# Antibody swaps against a BrnT family toxin

An arginine on one of the target's loops stood out at this site, offering a positive charge, hydrogen-bond donors and a long flank to pack against. The target was a BrnT family toxin from a Chloroflexia bacterium, possibly a single domain of it, and the binder was an antibody Fv with a heavy chain (HC) and a light chain (LC). All structures and binding outcomes here were computed, and none was measured.

Target sequence: MKHDVTPTEVEEVMASDSIVVRQTYKNRLQVTGLTFHGRVLAVVIGPAPDNPRVYYTFSARPASRKERRFYQEQREP

Starting design: VH: QVQLVESGGGVVQPGRSLRLSCAASGFTFSNYGMHWVRQTPDRGLEWVAIIKQGGVDIFYADSVKGRFTISRDNYKNTLYLQMNSLRAEDTAVYFCARDLTQNLLSIVMAYWGQGTLVTVSS VL: DIQMTQSPSTLSASVGDRVTITCRASQSISNYLAWYQQKPGKAPKLLIYKASTLYTGVPSRFSGSGSGTEFTLTISGLQPDDFVTYYCLQYDTKSTFGQGTKVEIK

Folding the sequences together gives this model.
């Protein structure tokens, strides 16, 4: 575990109603969001075939300072 | 207040194309998944397509796959439906709809436009 | 595609009545079931999602129950504005609407 991010923390971000999503290279998505304890993660995901509610997780790490700033600016109350 | 306004409906002949637009306001458009849904008196409501927040995750109903293309322009806050090879059975009122939340795993539609009529006839 | 069978197609009732509308899925959809109300000439309105969660601003006379393949919308104490059409929606695998139930005044 390179960045000390747990599977539970990833699930918390993916279940959040307050996330920022952007497209990354190779048609992947980066989700920036909060864990239950307030840690901001960057989670890279890709689509599952035929189900819009299912994604594969490729990586997860703590968000950078720039990513945290962008998340705070783009999130809705 | 969330507002969704469809446009671009009209009367077209079978085999022709038509492009619908949905102008969005009152929310951060890029944060939500968006749908097209159509309705006829005899078939009721039929889900047509979804495009997710990132703009690359796109899913279609089997009835329109290969003929319709959903897209979005997050700078113009606009959702599109390009309808090619139109058939009589595509005649319907077309609604755009927004997901309830920003959550990628939640795709329940909570906010709807008032619809635009598409008629495909000779 | 998942088929949704909604019943009854038409329901006659009086103001104040308790009515029940049922949707049955062709395969399990867990709790990924929503209920919509639609007035003539208007867009659908979300009433309930996740089978039983009441959408914000929806009157408490509306309630939903069920999981798996069988789901129920209950309206307790029908009001004049409730004599309209109702649809279920599965959103487990893509999305599929039921055929609708028209609630008519007796």
């Amino acid at each position: 575990m390179k960045h000390d991010v747990t599977p539970t923390e990833v699930e918390e971000v993916m279940a959040s109603d307050s996330i920022v999503v952007r497209q990354t290279y190779k048609n992947r998505l980066q989700v920036t969001g909060l864990t239950f304890h307030g840690r901001v993660l960057a989670v890279v995901i890709g689509p599952a075939p035929d189900n819009p509610r299912v994604y594969y997780t490729f990586s997860a790490r703590p968000a950078s300072r720039k990513e945290r700033r962008f998340y705070q600016e783009q999130r809705e109350p | 207040q969330v507002q969704l306004v469809e446009s671009g409906g009209g009367v077209v002949q079978p085999g022709r194309s038509l492009r619908l637009s949905c102008a969005a306001s009152g929310f951060t458009f890029s944060n939500y998944g968006m749908h097209w849904v159509r309705q006829t008196p005899d078939r009721g409501l039929e889900w047509v397509a979804i495009i997710k927040q990132g703009g690359v995750d796109i899913f279609y109903a089997d009835s329109v796959k290969g003929r319709f293309t959903i897209s979005r322009d997050n700078y113009k806050n606009t959702l599109y439906l390009q309808m090619n090879s139109l058939r009589a059975e595509d005649t319907a009122v077309y609604f755009c709809a927004r997901d309830l939340t920003q959550n990628l795993l939640s795709i329940v539609m909570a906010y709807w436009g008032q619809g635009t009529l598409v008629t495909v006839s000779s | 595609d998942i088929q949704m069978t909604q019943s009854p197609s038409t329901l006659s009732a009086s103001v104040g009545d308790r009515v029940t509308i049922t949707c049955r899925a062709s395969q399990s959809i867990s709790n990924y079931l929503a209920w919509y109300q639609q007035k003539p000439g208007k867009a659908p309105k979300l009433l309930i999602y996740k089978a039983s969660t009441l959408y914000t601003g929806v009157p408490s006379r509306f309630s939903g129950s069920g999981s798996g393949t069988e789901f129920t919308l209950t309206i307790s104490g029908l009001q004049p504005d409730d004599f309209v059409t109702y649809y279920c929606l599965q959103y487990d695998t893509k999305s599929t609407f039921g055929q609708g139930t028209k609630v008519e005044i007796k």

Numbering runs sequentially along each chain, with no antibody scheme. Binder residues carry HC or LC, and unprefixed residues belong to the target.

The arginine, R53, was held by LC Y32, LC Y91, LC D92 and HC I107. CDR-H3 lay along the target's M14 to I19 stretch and reached V21 and Y55. CDR-H2 covered the neighbouring strands, and CDR-H1 met Q74 and E76. A script chose the swaps, making each mutant from the best design so far.

## HC G55E + HC Q102R

Swapped into the starting design, HC G55E + HC Q102R boosted predicted binding. In CDR-H2, HC G55 had made no steady contact, whereas the glutamate hydrogen-bonded to Q23 through its backbone. In CDR-H3, the arginine kept the glutamine's hydrogen bond to the I19 backbone, added one to the Q74 backbone and packed on S18 and I19. Elsewhere, HC T28 stopped packing on E76, and HC D57 on Y55.

Arginine's reach and multiple donors plausibly suited the backbone carbonyls here, although neither swap was tested alone. Both were carried forward.

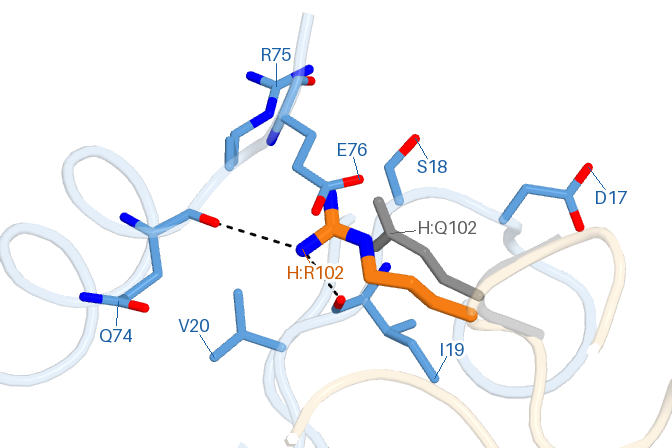
HC Q102R near target D17 to V20 and Q74 to E76, with the old side chain gray, the new one orange and target residues blue. The close-ups each come from a single predicted structure, whose polar contacts are dashed; the text counts only contacts that most of the models share.

## LC D92Y

LC D92Y had no appreciable effect on predicted binding. This CDR-L3 position kept its backbone hydrogen bond to R53 but traded a salt bridge for tyrosine packing. HC N103 gained a hydrogen bond to the M14 backbone and lost one to D17, while the contacts of LC Y91 with R53 and HC I50 with P52 disappeared. Gains and losses apparently balanced, and the swap was not kept.

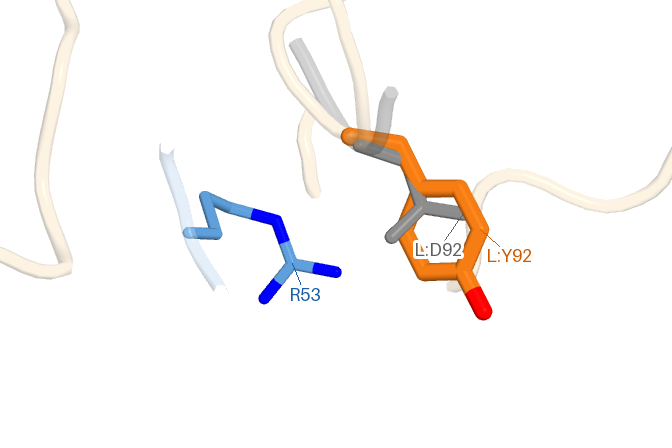
LC D92Y beside target R53.

## LC T93N

Evaluating LC T93N suggested essentially unchanged binding in the model. The CDR-L3 threonine had only grazed D50 and N51. Asparagine packed on N51, and HC N31 gained a hydrogen bond to the V21 backbone. Exchanging small polar residues at the rim probably buried too little to matter, so the threonine stayed.

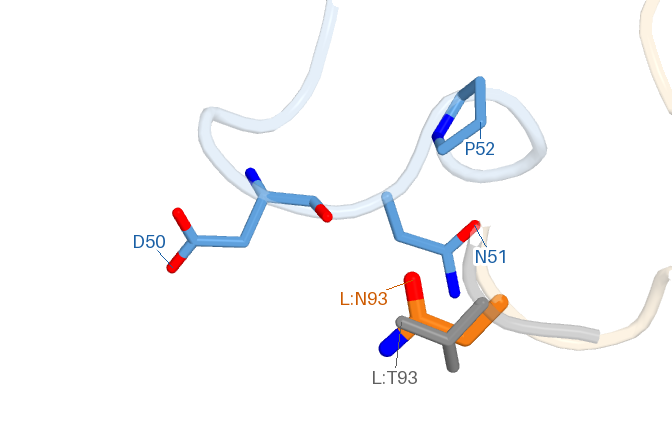
LC T93N with target D50, N51 and P52.

## HC R102F + HC L104V

With HC R102F + HC L104V, the binder was predicted to bind far worse. No reliable pose emerged, leaving only the old contacts to reason from. Phenylalanine could not supply the arginine's side-chain hydrogen bonds, and the shorter valine may have fallen short of I19, V21 and Y55, where the leucine had packed. Either CDR-H3 swap could have been responsible, and both were dropped.

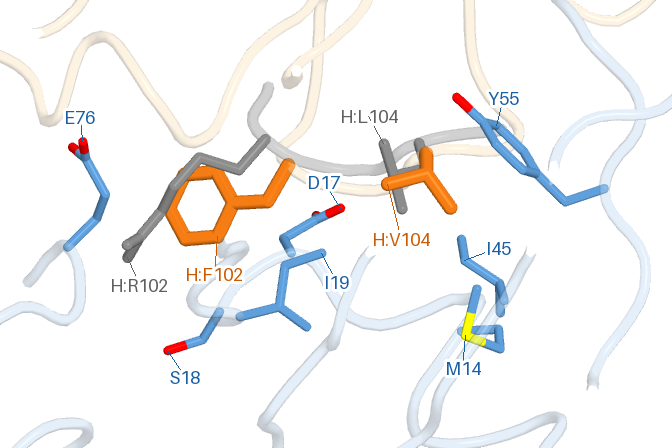
HC R102F + HC L104V among target M14, D17, S18, I19, I45, Y55 and E76.

## HC I107P

Predicted engagement of the target strengthened with HC I107P. Proline packed on R53 as isoleucine had, so the local contact did not explain the gain. Elsewhere, HC R102 formed a backbone-to-backbone hydrogen bond with D17, and HC N31 bonded to Q74 and the V21 backbone. HC R102 stopped packing on S18, and HC L104 on V21.

Proline restricts the backbone and may have steadied CDR-H3 in a shape that fitted the site. This became the best design so far.

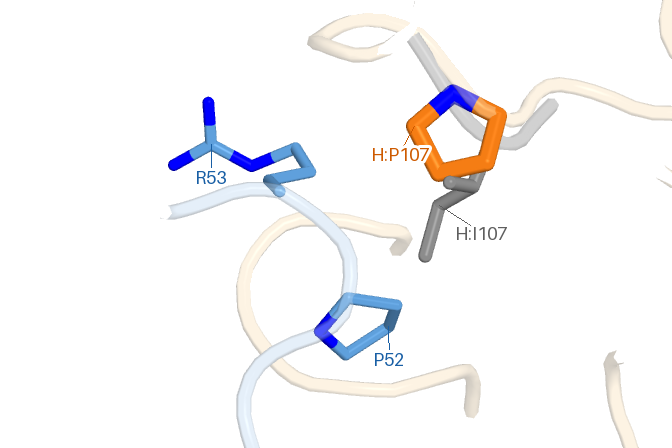
HC I107P next to target P52 and R53.

## HC L104K

Introduced into the best design so far, HC L104K severely impaired predicted binding. The leucine had packed on I19 and Y55, and the lysine mutant could not be placed with confidence. Burying a charge against these largely nonpolar side chains would mean stripping its water with little in return, a likely reason for the loss. The leucine was retained.

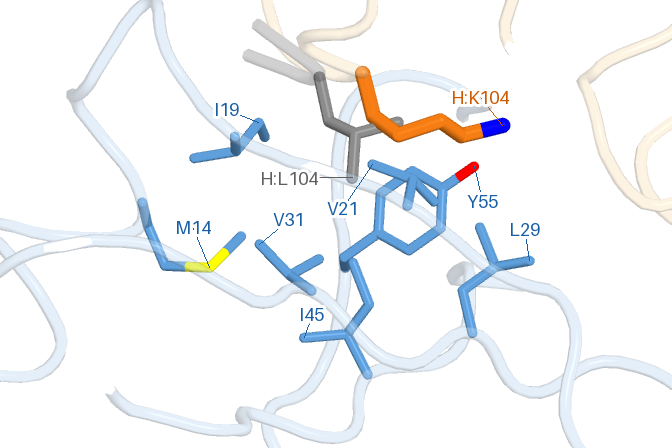
HC L104K facing target M14, I19, V21, L29, V31, I45 and Y55.

## HC L105E

HC L105E greatly weakened predicted binding. This neighbouring leucine had rested on M14 and Y55, and with glutamate the complex had no dependable pose. A methionine and an aromatic ring make good partners for hydrocarbon and poor ones for a carboxylate, which suggested that the hydrophobic patch extended under both leucines. The swap was discarded.

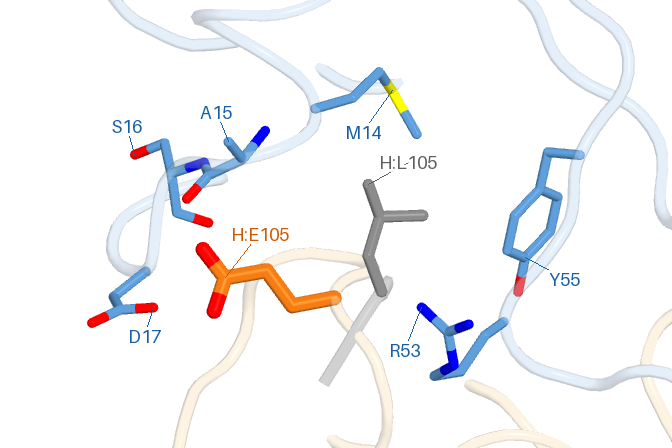
HC L105E, laid onto the earlier design's pose, with target M14 to D17, R53 and Y55.

## HC R102W

Modelling HC R102W suggested much poorer binding, and the pose became uncertain. By now the arginine was bonding to the backbones of D17, I19 and Q74, packing on I19, R75 and E76, and forming a salt bridge with E76. Tryptophan is large but rigid and uncharged, and probably could not reproduce that network. As a lone swap, it showed the importance of this position more clearly than the phenylalanine pair had. Arginine stayed.

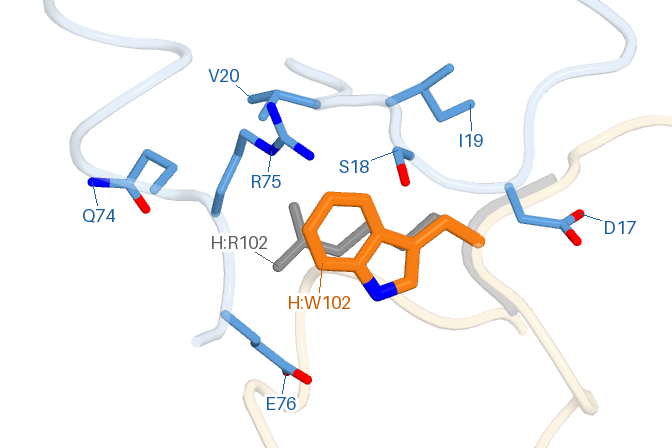
HC R102W between target D17 to V20 and Q74 to E76.

## LC Y32F + LC T93P

As for LC Y32F + LC T93P, the binder ended up with weaker predicted binding. Without the hydroxyl, the CDR-L1 ring still packed on R53 but no longer hydrogen-bonded to it. The proline packed on P52, where threonine had merely brushed D50 and N51. R53 also lost HC P107 packing and its backbone bond from LC D92, and HC T101 lost its bond to D17.

New contacts from HC K52 and HC D57 to Y55 did not compensate. A looser hold on R53 was a plausible cause, but the swaps could not be separated. Neither was kept.

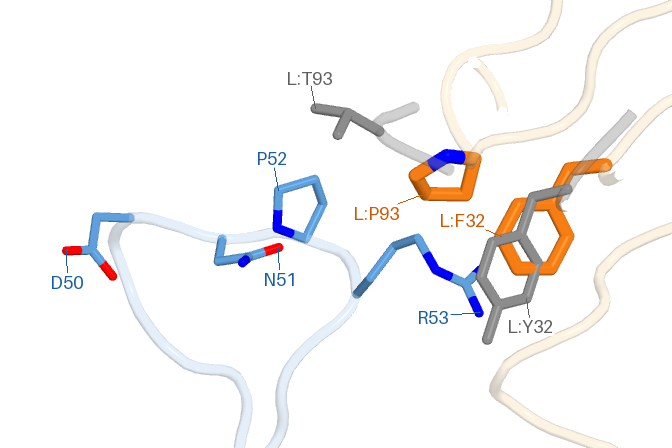
LC Y32F + LC T93P around target D50 to R53.

## HC P107F + LC T93Q

Computed engagement by the HC P107F + LC T93Q mutant fell sharply. Phenylalanine packed on P52 as well as R53, and HC L105 also reached R53, but the glutamine found no steady partner. The backbone bond between HC R102 and D17, which had arrived with the proline, vanished. Losing proline's constraint may have outweighed the extra packing, though the glutamine could have contributed. Both swaps were rejected.

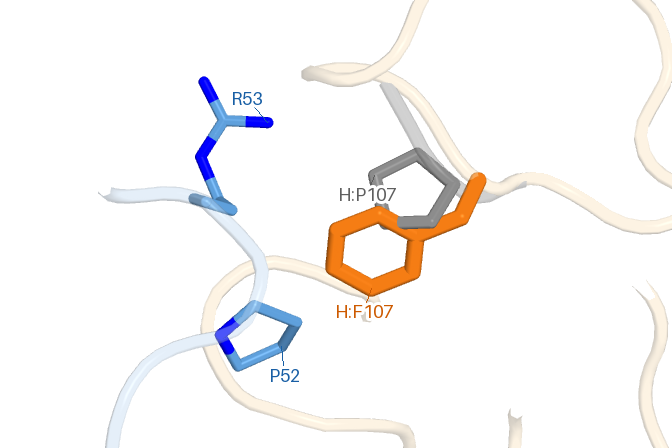
HC P107F beside target P52 and R53.

## HC L105Y + LC Y32D

Applied to the best design so far, HC L105Y + LC Y32D badly impaired predicted binding and left no trustworthy pose. Tyrosine may have been too bulky or polar for the leucine's place on M14 and Y55. Aspartate offered R53 an opposite charge, but removed the ring that had packed on it and the hydroxyl that had bonded to it. The individual costs remained unknown, and the pair was dropped.

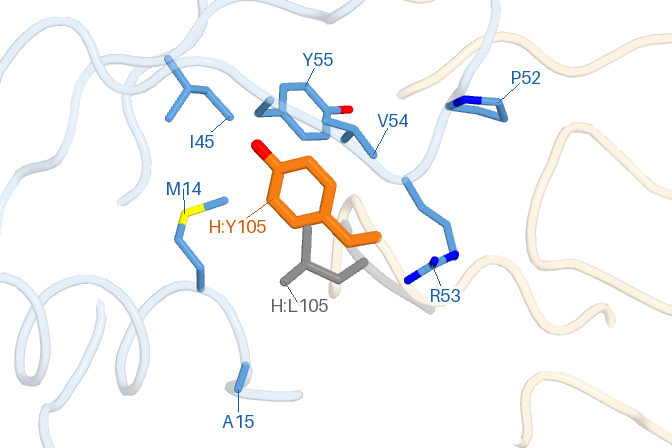
HC L105Y, laid onto the earlier design's pose, with target M14, A15, I45 and P52 to Y55.

## HC E55P

HC E55P left predicted binding about the same. Packing on Q23 replaced the backbone hydrogen bond to it. HC K52 and HC D57 gained contacts with Y55, while HC N103 stopped packing on D17. The glutamate's charge therefore seemed dispensable, hinting that the arginine had mattered more in the first mutant. With no gain from proline, glutamate remained.

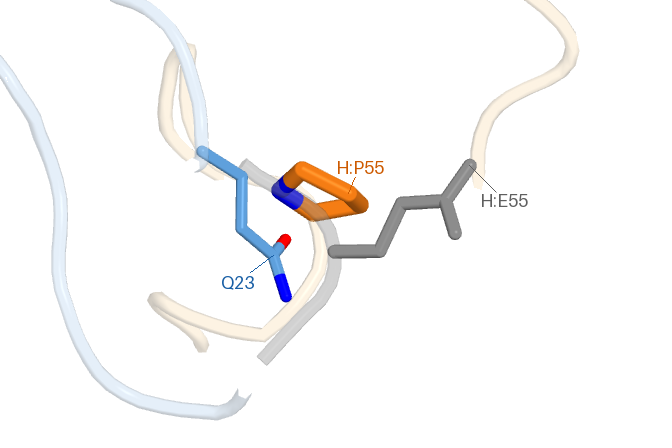
HC E55P against target Q23.

## HC G54Y + HC L104D

Assessing HC G54Y + HC L104D pointed to far poorer predicted binding, with no credible pose. The CDR-H2 glycine had only skimmed Q23 and L29, whereas the leucine had packed on I19 and Y55. Given the lysine result, a charge on that hydrophobic patch could have explained the loss by itself, so little was learned about the tyrosine. Neither swap was retained.

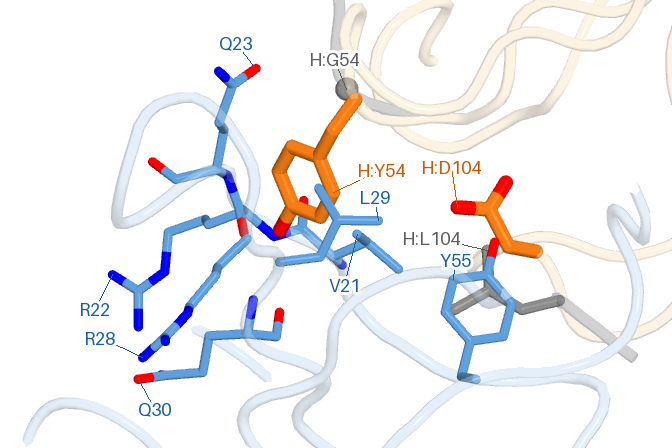
HC G54Y + HC L104D, laid onto the earlier design's pose, near target V21 to Q23, R28 to Q30 and Y55.

## LC K94V

With LC K94V, the binder was expected to bind worse. The CDR-L3 lysine had packed on D50, and valine lay on P52 instead. HC K52 and HC D57 gained hydrogen bonds to Y55 and HC V56 reached P47, but HC N31 lost its bond to the V21 backbone. A positive charge near the acidic D50 may have been useful, although no salt bridge had been seen. The lysine stayed.

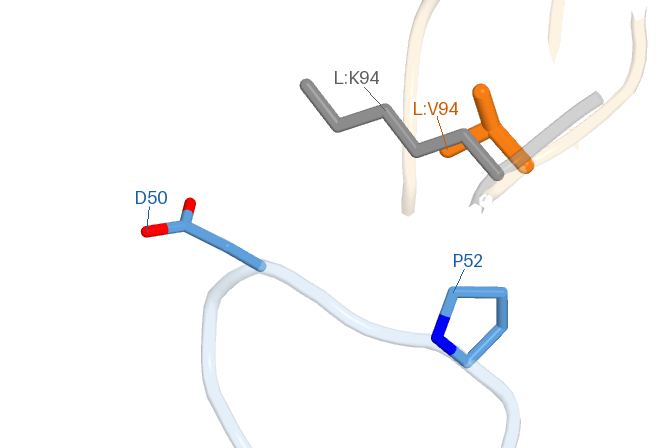
LC K94V with target D50 and P52.

## LC D92Y with HC P107 present

Predicted engagement intensified when LC D92Y was tried again. As before, tyrosine replaced the R53 salt bridge with packing and kept the backbone hydrogen bond. HC K52 and HC D57 hydrogen-bonded to Y55, with the aspartate also packing there. HC N31 lost its bond to V21, HC T101 its bond to D17, and HC L105 its packing on M14.

The Y55 contacts had also appeared in neutral and weaker mutants, so they were an insufficient explanation. The only sequence difference from the earlier attempt was HC I107P, also beside R53, which may have let the ring pack more profitably against the arginine. The tyrosine was carried forward.

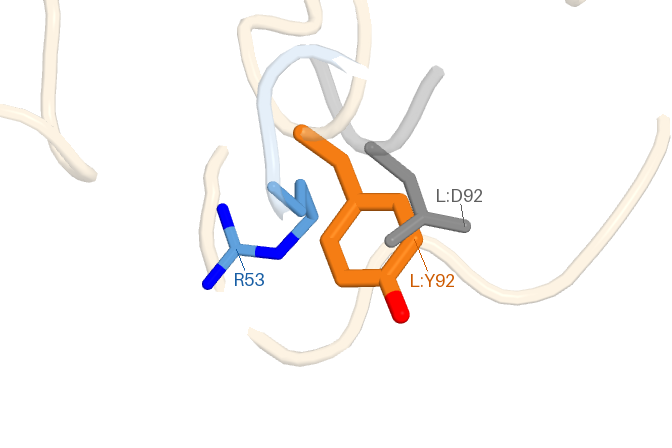
LC D92Y alongside target R53.

## HC G54L + HC F59G

Added to the best design so far, HC G54L + HC F59G boosted predicted binding. Where glycine had scarcely met Q23 and L29, leucine packed on Q23, N27, R28, L29 and P47. The other CDR-H2 swap gave up phenylalanine's packing on D50, N51 and P52, and HC N31 regained its bond to the V21 backbone. Filling the space around L29 seemed the likelier benefit, but neither swap was isolated. Both were kept.

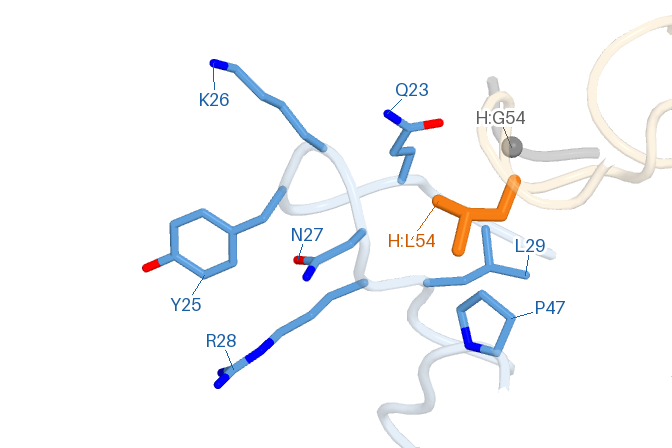
HC G54L among target Q23, Y25 to L29 and P47.

## The resulting design

The overall best design carried HC G54L + HC G55E + HC F59G + HC Q102R + HC I107P + LC D92Y. It had a confidently modelled interface and was predicted to bind far better than the start.

Final design: VH: QVQLVESGGGVVQPGRSLRLSCAASGFTFSNYGMHWVRQTPDRGLEWVAIIKQLEVDIGYADSVKGRFTISRDNYKNTLYLQMNSLRAEDTAVYFCARDLTRNLLSPVMAYWGQGTLVTVSS VL: DIQMTQSPSTLSASVGDRVTITCRASQSISNYLAWYQQKPGKAPKLLIYKASTLYTGVPSRFSGSGSGTEFTLTISGLQPDDFVTYYCLQYYTKSTFGQGTKVEIK

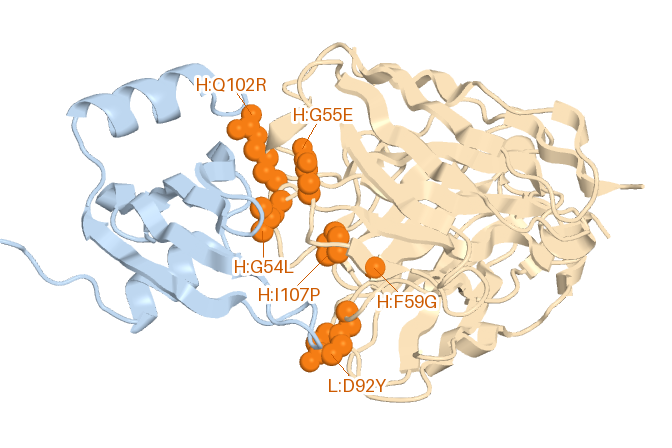
The whole final complex, with the target pale blue, the binder pale orange and side chains that differ from the start as orange spheres.

## What this target wants from a binder

The predictions favored a CDR-H3 with a polar anchor beside a hydrophobic core. Arginine at HC 102 linked the target's D17 to I19 loop with Q74 to E76, while leucines at HC 104 and HC 105 covered I19, M14 and Y55. Proline was preferred at HC 107, probably for loop shape.

Around R53, the models favored tyrosine at LC 32 and, with HC P107 present, at LC 92. Lysine was preferred to valine at LC 94, near D50. In CDR-H2, leucine at HC 54 was favored in combination with glycine at HC 59, while HC 55 accepted glutamate or proline.

The predictions argued most strongly against charges at HC 104 or HC 105 and aromatic replacements for HC R102. Extra contacts were a poor guide on their own, since several mutants gained them and were still predicted to bind worse.